Q: The target is a DUF6894 domain-containing protein from Devosia, possibly a single domain of it: MPLFYFDVRDGERLAPDNTGTDLPNASVAREEAARTLSEIAAEEIPRDGPDREFCIIVRDAVGTELFELCLTFHARSF

The starting binder is a nanobody, numbered sequentially along its chain: EVQLQASGGGLVQPGGSLRLSCAASGIDISLLRMSWYRQAPGKQREVVATIAIFGTTKYQDSVEGRFTISRDMAKNTVYLQMNSLKPEDTAVYFCNARSILAYGVQYWGQGTQVTVSS

Where do they meet?

A: The site spans the target's strand residues F6, V8–D10 and R13–A15, loop P16–T21, and helical residues E32, R35, T36, E39, I40, E43 and E44. The nanobody's CDR1 and CDR2 mostly cover the strands and loop, while CDR3 lies against the helical part. All structures and outcomes here are model predictions, untested by experiment.

Q: The first round mutates the binder with I27L and L101S. In CDR1, I27 grazes target T19; in CDR3, L101 packs against target F6 and T36. Does the pair raise binding?

A: It doesn't; predicted binding falls, and the variant has no reliable placement. Serine probably leaves a hydrophobic patch uncovered, though I27L may contribute.

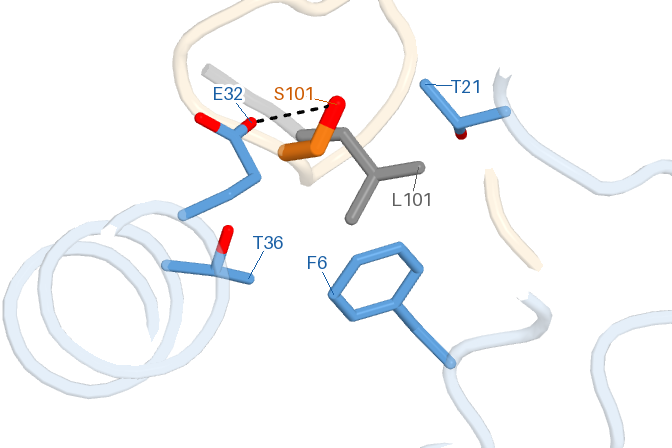
L101S near target F6, T21, E32 and T36, with the old side chain gray, the new one orange and target residues blue. In every panel, a dashed line is a polar contact in that particular model; only those that persist from model to model count as bonds in the text.

Q: Next come L101I and A102Q. L101 rests on target F6 and T36, and A102's backbone hydrogen-bonds to E32. Which binds more tightly, this variant or the starting design?

A: The variant, by prediction, so it becomes the current lead. I101 keeps F6 and makes a backbone hydrogen bond to target R35, while Q102 packs against T21. The loop may sit better, but neither mutation can be credited alone.

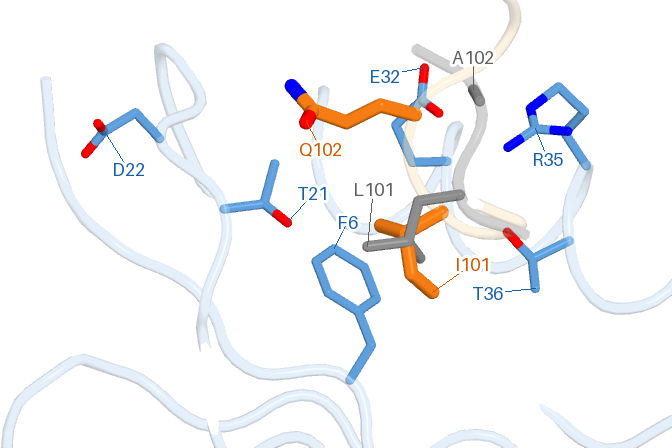
L101I and A102Q near target F6, T21, E32, R35 and T36.

Q: Now F54Y and I100E. In CDR2, F54 lies across target V8, R9, D10, R13, L14 and A15, its backbone bonded to R13. I100 packs on T36 and I40, with a backbone bond to T36. Does this variant outperform the current lead?

A: No, it is predicted to underperform badly, with no trustworthy pose. Both mutations add polarity at packed positions, and glutamate may also be repelled by the acidic helix.

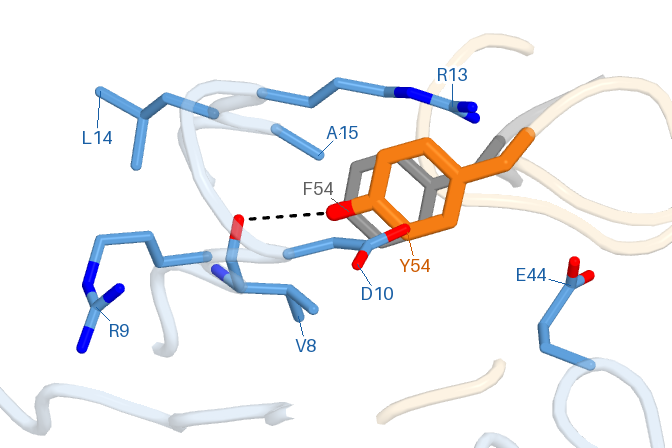
F54Y near target V8, R9, D10, R13, L14 and A15.

Q: Take L31P and F54D. In CDR1, L31 touches target V8, A15 and D17, while F54 covers the strands. If only these changed, would binding stay the same?

A: No, it is expected to drop sharply, and the pose is uncertain. Aspartate would replace a broad ring with a negative charge near target D10, and proline could distort CDR1.

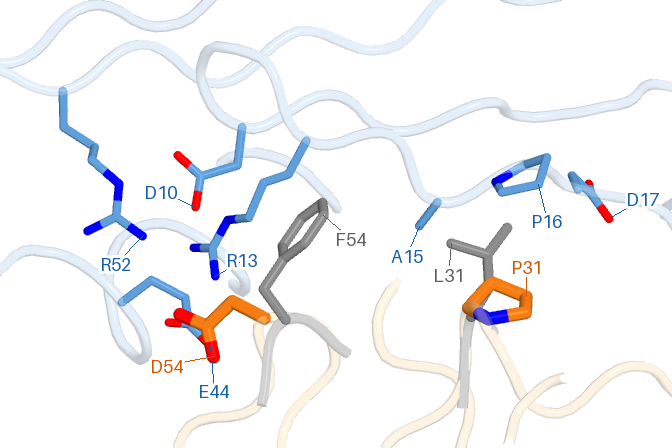
F54D and L31P, overlaid on the earlier design's pose, near target D10, R13, A15, P16 and D17.

Q: What about F54W with Y103F? F54 has its strand contacts, and Y103 in CDR3 leans on target R35. Is association disrupted?

A: Yes, severely in the model, which finds no convincing pose. Tryptophan may be too large for the site, although the lost hydroxyl at 103 could also matter.

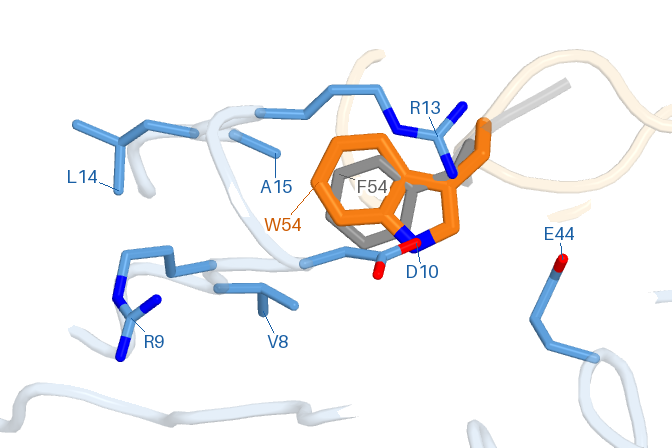
F54W near target V8, R9, D10, R13, L14 and A15.

Q: Consider T56Y and I100L. T56 in CDR2 hydrogen-bonds to target E44, and I100 sits on T36 and I40. Is binding tightened or loosened?

A: Loosened, by the look of the prediction. Y56 trades E44 for packing and a hydrogen bond with target R47. L100 keeps the backbone bond to T36 but packs on E39 instead. The original partners seem to suit these positions better.

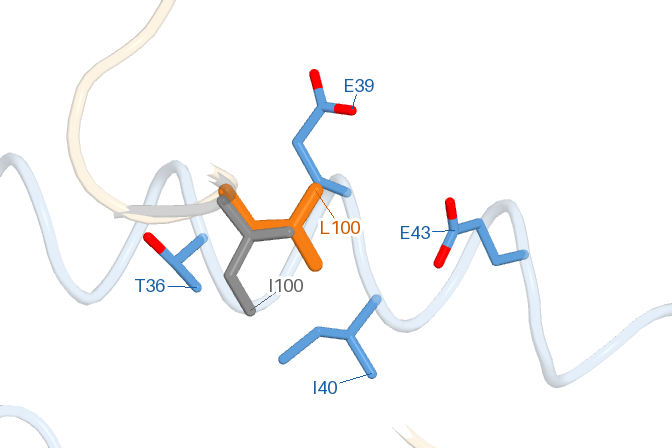
I100L near target T36, E39, I40 and E43.

Q: Then A52L and Y103R. A52 in CDR2 hardly reaches target E43 and E44, and Y103 rests on R35. Do they raise binding?

A: They do in the model, and both enter the current lead. L52 packs against E43, and binder T56 picks up target R47. R103 stays against R35 despite their like charges and forms a salt bridge with E39. Filling a gap and complementing an acidic surface could both help.

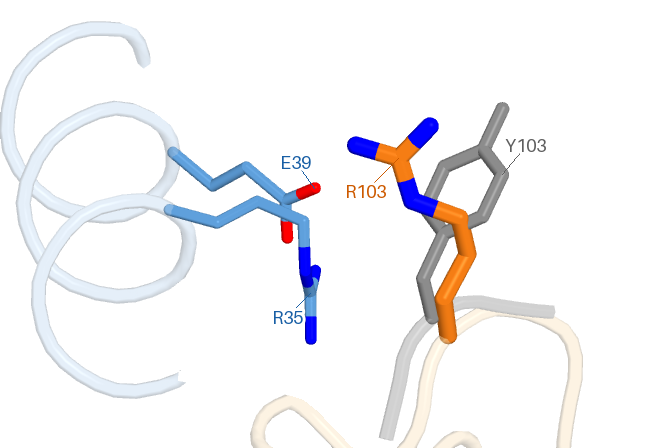
Y103R beside target R35 and E39.

Q: Try F54K and Q102N, where F54 spans the target strands and Q102 touches T21. Which binds more tightly, the variant or the current lead?

A: The current lead, by a wide predicted margin; the variant cannot be placed with confidence. Flexible, charged lysine is probably a poor substitute for a flat ring, and the shorter asparagine may lose T21.

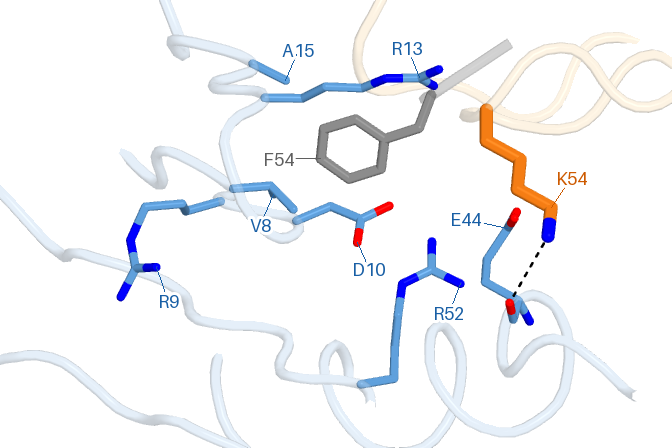
F54K near target V8, R9, D10, R13 and A15.

Q: Next are L31D and L52S. L31 packs on target V8, A15 and D17, and L52 on E43. Is it fair to say this variant outperforms the current lead?

A: No, its computed binding is far weaker. D31 hydrogen-bonds to target N18 and T19 but sits near the like-charged D17, and S52 only brushes E44. Binder S30, T56 and I100 lose contacts with P16, R47 and I40, respectively. The new bonds apparently cannot repay the repulsion and lost packing.

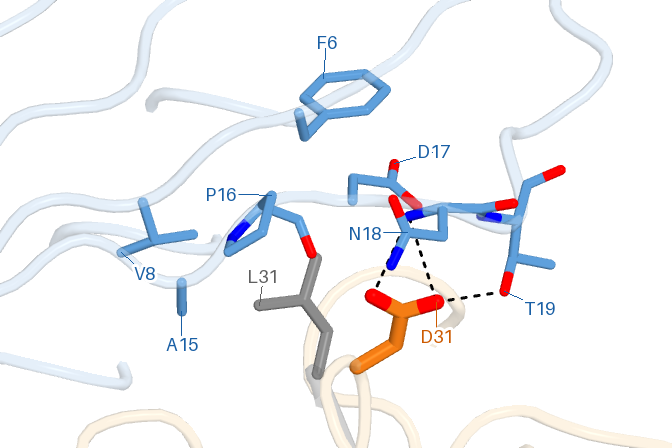
L31D near target V8, A15, D17, N18 and T19.

Q: Suppose those same leucines, on target V8, A15, D17 and E43, become L31F and L52Y. Would binding remain the same?

A: No, a large decrease is predicted. The rings keep those partners, F31 adds target P16, and binder I101 gains T21. However, binder D28 and S30 lose their hydrogen bonds to N18 and P16, and T56 leaves R47. The extra bulk may push neighbours out of position.

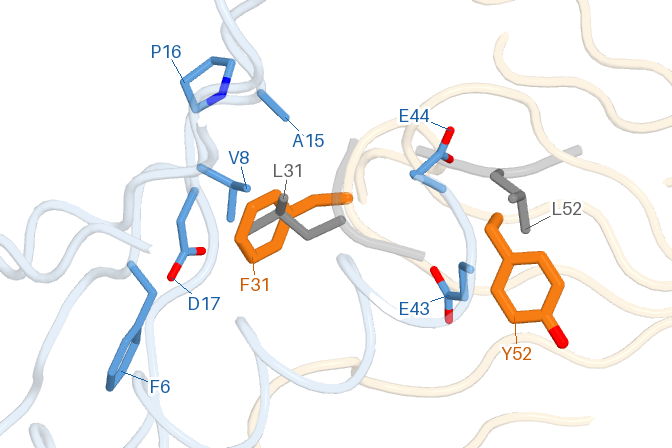
L31F and L52Y near target V8, A15, P16, D17, E43 and E44.

Q: Now L31V and T56D. L31 touches target V8, A15 and D17; T56 bonds to E44 and touches R47. Do they disrupt association?

A: Yes, the modelled association weakens. V31 no longer reaches V8, and D56 forms a salt bridge with target R13 but lies near E44's like charge. Binder L52 loses E43, while I27 gains T19. Shorter reach and repulsion are plausible causes.

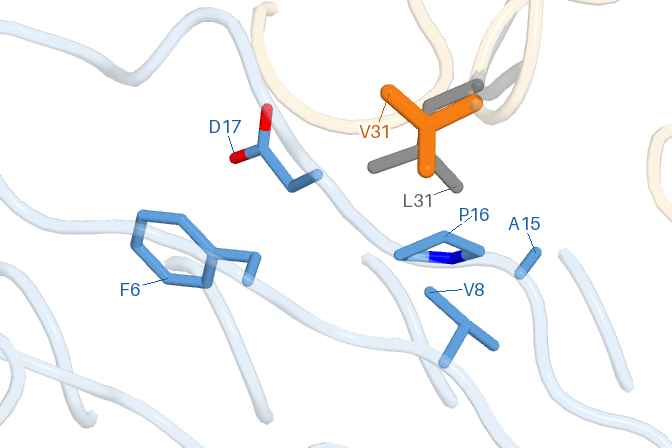
L31V near target V8, A15, P16 and D17.

Q: Take D28N and R103M. D28 in CDR1 hydrogen-bonds to target N18, and R103 packs on R35 and pairs with E39. Tightened or loosened?

A: Loosened, the prediction suggests. N28 merely skims target T19, and M103 keeps R35 but cannot form the salt bridge. Either lost polar contact could be responsible.

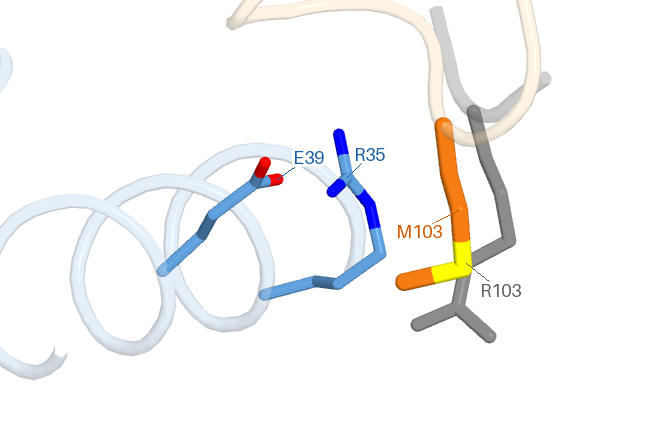
R103M beside target R35 and E39.

Q: Here are R33T and R103Y. R33 in CDR1 forms a salt bridge with target E43, and R103 with E39. Do they raise binding?

A: They don't; predicted binding is flat, so neither is kept. T33 scarcely touches E43, and Y103 rests on R35. Binder R98 now pairs with both E39 and E43, and I100 gains a backbone bond to R35, which may offset the losses.

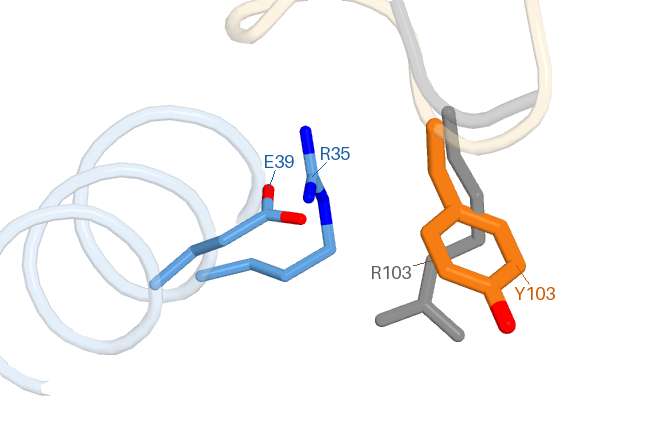
R103Y beside target R35 and E39.

Q: Pair R33T with I29L instead. R33 pairs with target E43, while I29 in CDR1 has no lasting target contact. Does the variant or the current lead bind more tightly?

A: The variant is predicted to, and it becomes the current lead. L29 still makes no stable contact, and T33 only grazes E43. Binder R98 again takes up E39 and E43, while L31 gains P16 and T56 loses R47. Removing R33 may make way for R98; the contacts don't reveal what I29L does.

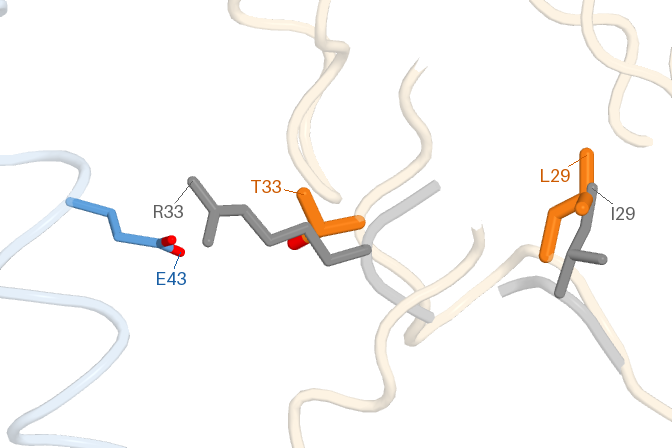
R33T and I29L, shown with target E43.

Q: Next, T56I and I100L. T56 bonds to target E44, and I100 packs on T36 and I40. Does this variant outperform the current lead?

A: No, it falls far behind in the model. I56 touches target R47 but cannot hydrogen-bond to E44, and L100 again shifts its packing to E39. Binder L31 loses P16, and R103 loses the salt bridge it makes with E32 in the current lead. The pattern resembles T56Y with I100L, so the two positions' effects remain inseparable.

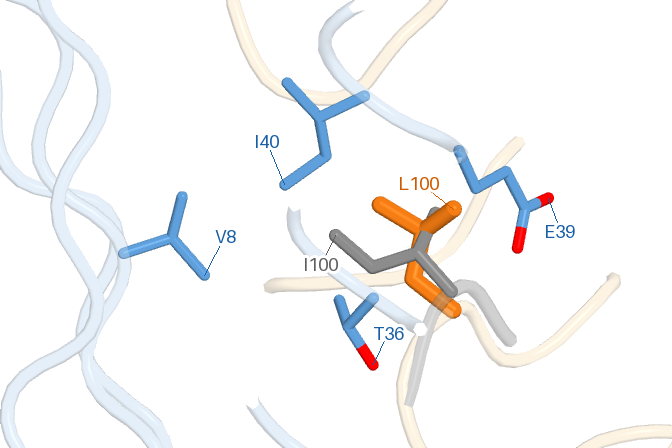
I100L near target V8, T36, E39 and I40.

Q: Consider F54Y with R103K. F54 covers the target strands, and R103 pairs with E32 and packs on R35. Would binding stay the same?

A: No, it is expected to fall steeply. Y54 hydrogen-bonds to the backbone of target V8, R9 and D10 and touches the target's own F54, but stops packing on R9 and L14. K103 keeps R35 without the E32 bridge. The hydroxyl may unseat the ring, though lysine could share the blame.

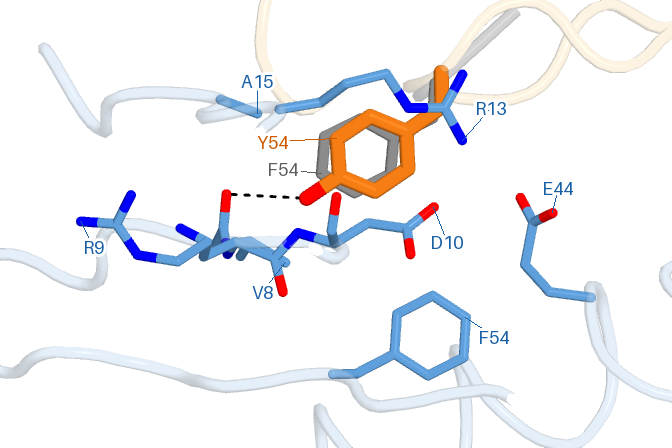
Binder F54Y near target V8, R9, D10, R13, A15 and the target's own F54.

Q: Now S30G and I100V. S30 in CDR1 packs on target P16 and bonds to its backbone; I100 sits on T36 and I40. Is association disrupted?

A: No, it appears unaffected in the model, and the current lead stays. G30 only brushes A15, V100 hardly reaches T36 and I40, and binder R98 and R103 lose their bridges to E39 and E32. The contacts don't explain why so little changes.

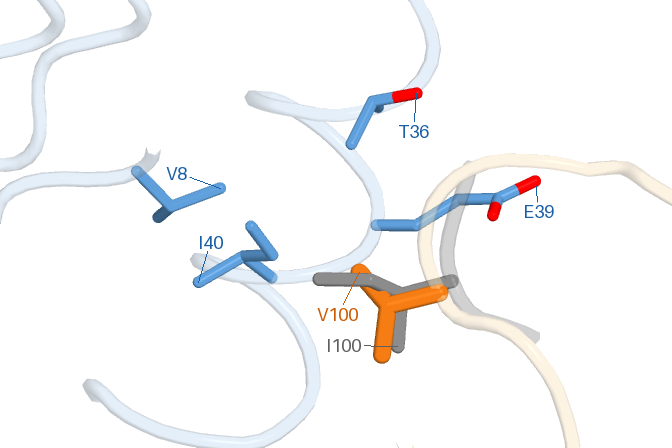
I100V near target V8, T36, E39 and I40.

Q: Take L52I and I101V. L52 packs on target E43 and E44; I101 touches F6 and T36, with a backbone bond to R35. Tightened or loosened?

A: Loosened, going by the prediction. I52 keeps only E43, and V101 only F6. A side chain that branches nearer the backbone at 52 and a shorter one at 101 probably cover less of the target.

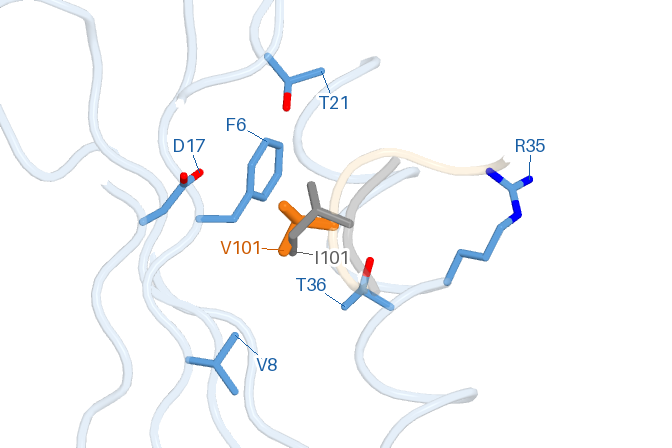
I101V near target F6, T21, R35 and T36.

Q: Which design comes out best overall?

A: The one carrying I29L, R33T, A52L, L101I, A102Q and Y103R. Its predicted binding is far better than the start's, with moderate confidence in the interface.

Its sequence is: EVQLQASGGGLVQPGGSLRLSCAASGIDLSLLTMSWYRQAPGKQREVVATILIFGTTKYQDSVEGRFTISRDMAKNTVYLQMNSLKPEDTAVYFCNARSIIQRGVQYWGQGTQVTVSS

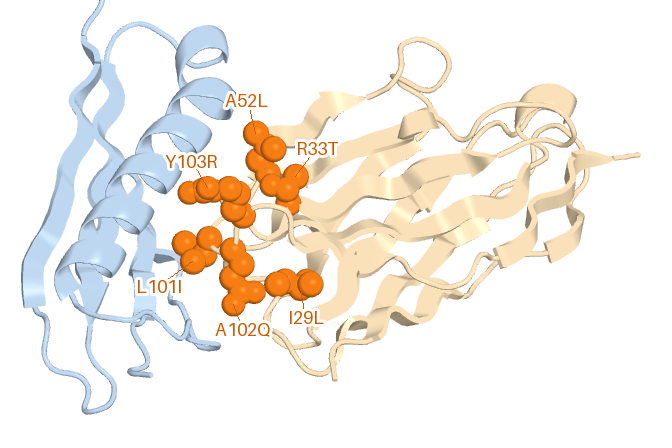
The whole final complex, with the target pale blue, the binder pale orange and side chains that differ from the start as orange spheres.

Q: What does this target want from a binder?

A: The predictions favor phenylalanine at binder position 54, spread across the target strands, and medium-sized aliphatic residues around it: L31 on target V8, A15, P16 and D17, L52 on E43 and E44, and I101 on F6 and T36. I100 suits T36 and I40, although a variant with valine there holds level.

They also favor binder D28 and T56 as hydrogen-bond partners for N18 and E44, and arginines at 98 and 103 facing the helix's glutamates, with a small threonine at 33.

The changes to avoid, by these predictions, are replacing F54 even with another aromatic, putting acids beside target acids, and swapping well-fitted aliphatic residues for polar or bulky ones. Because the mutations come in pairs, each single-position preference remains an inference.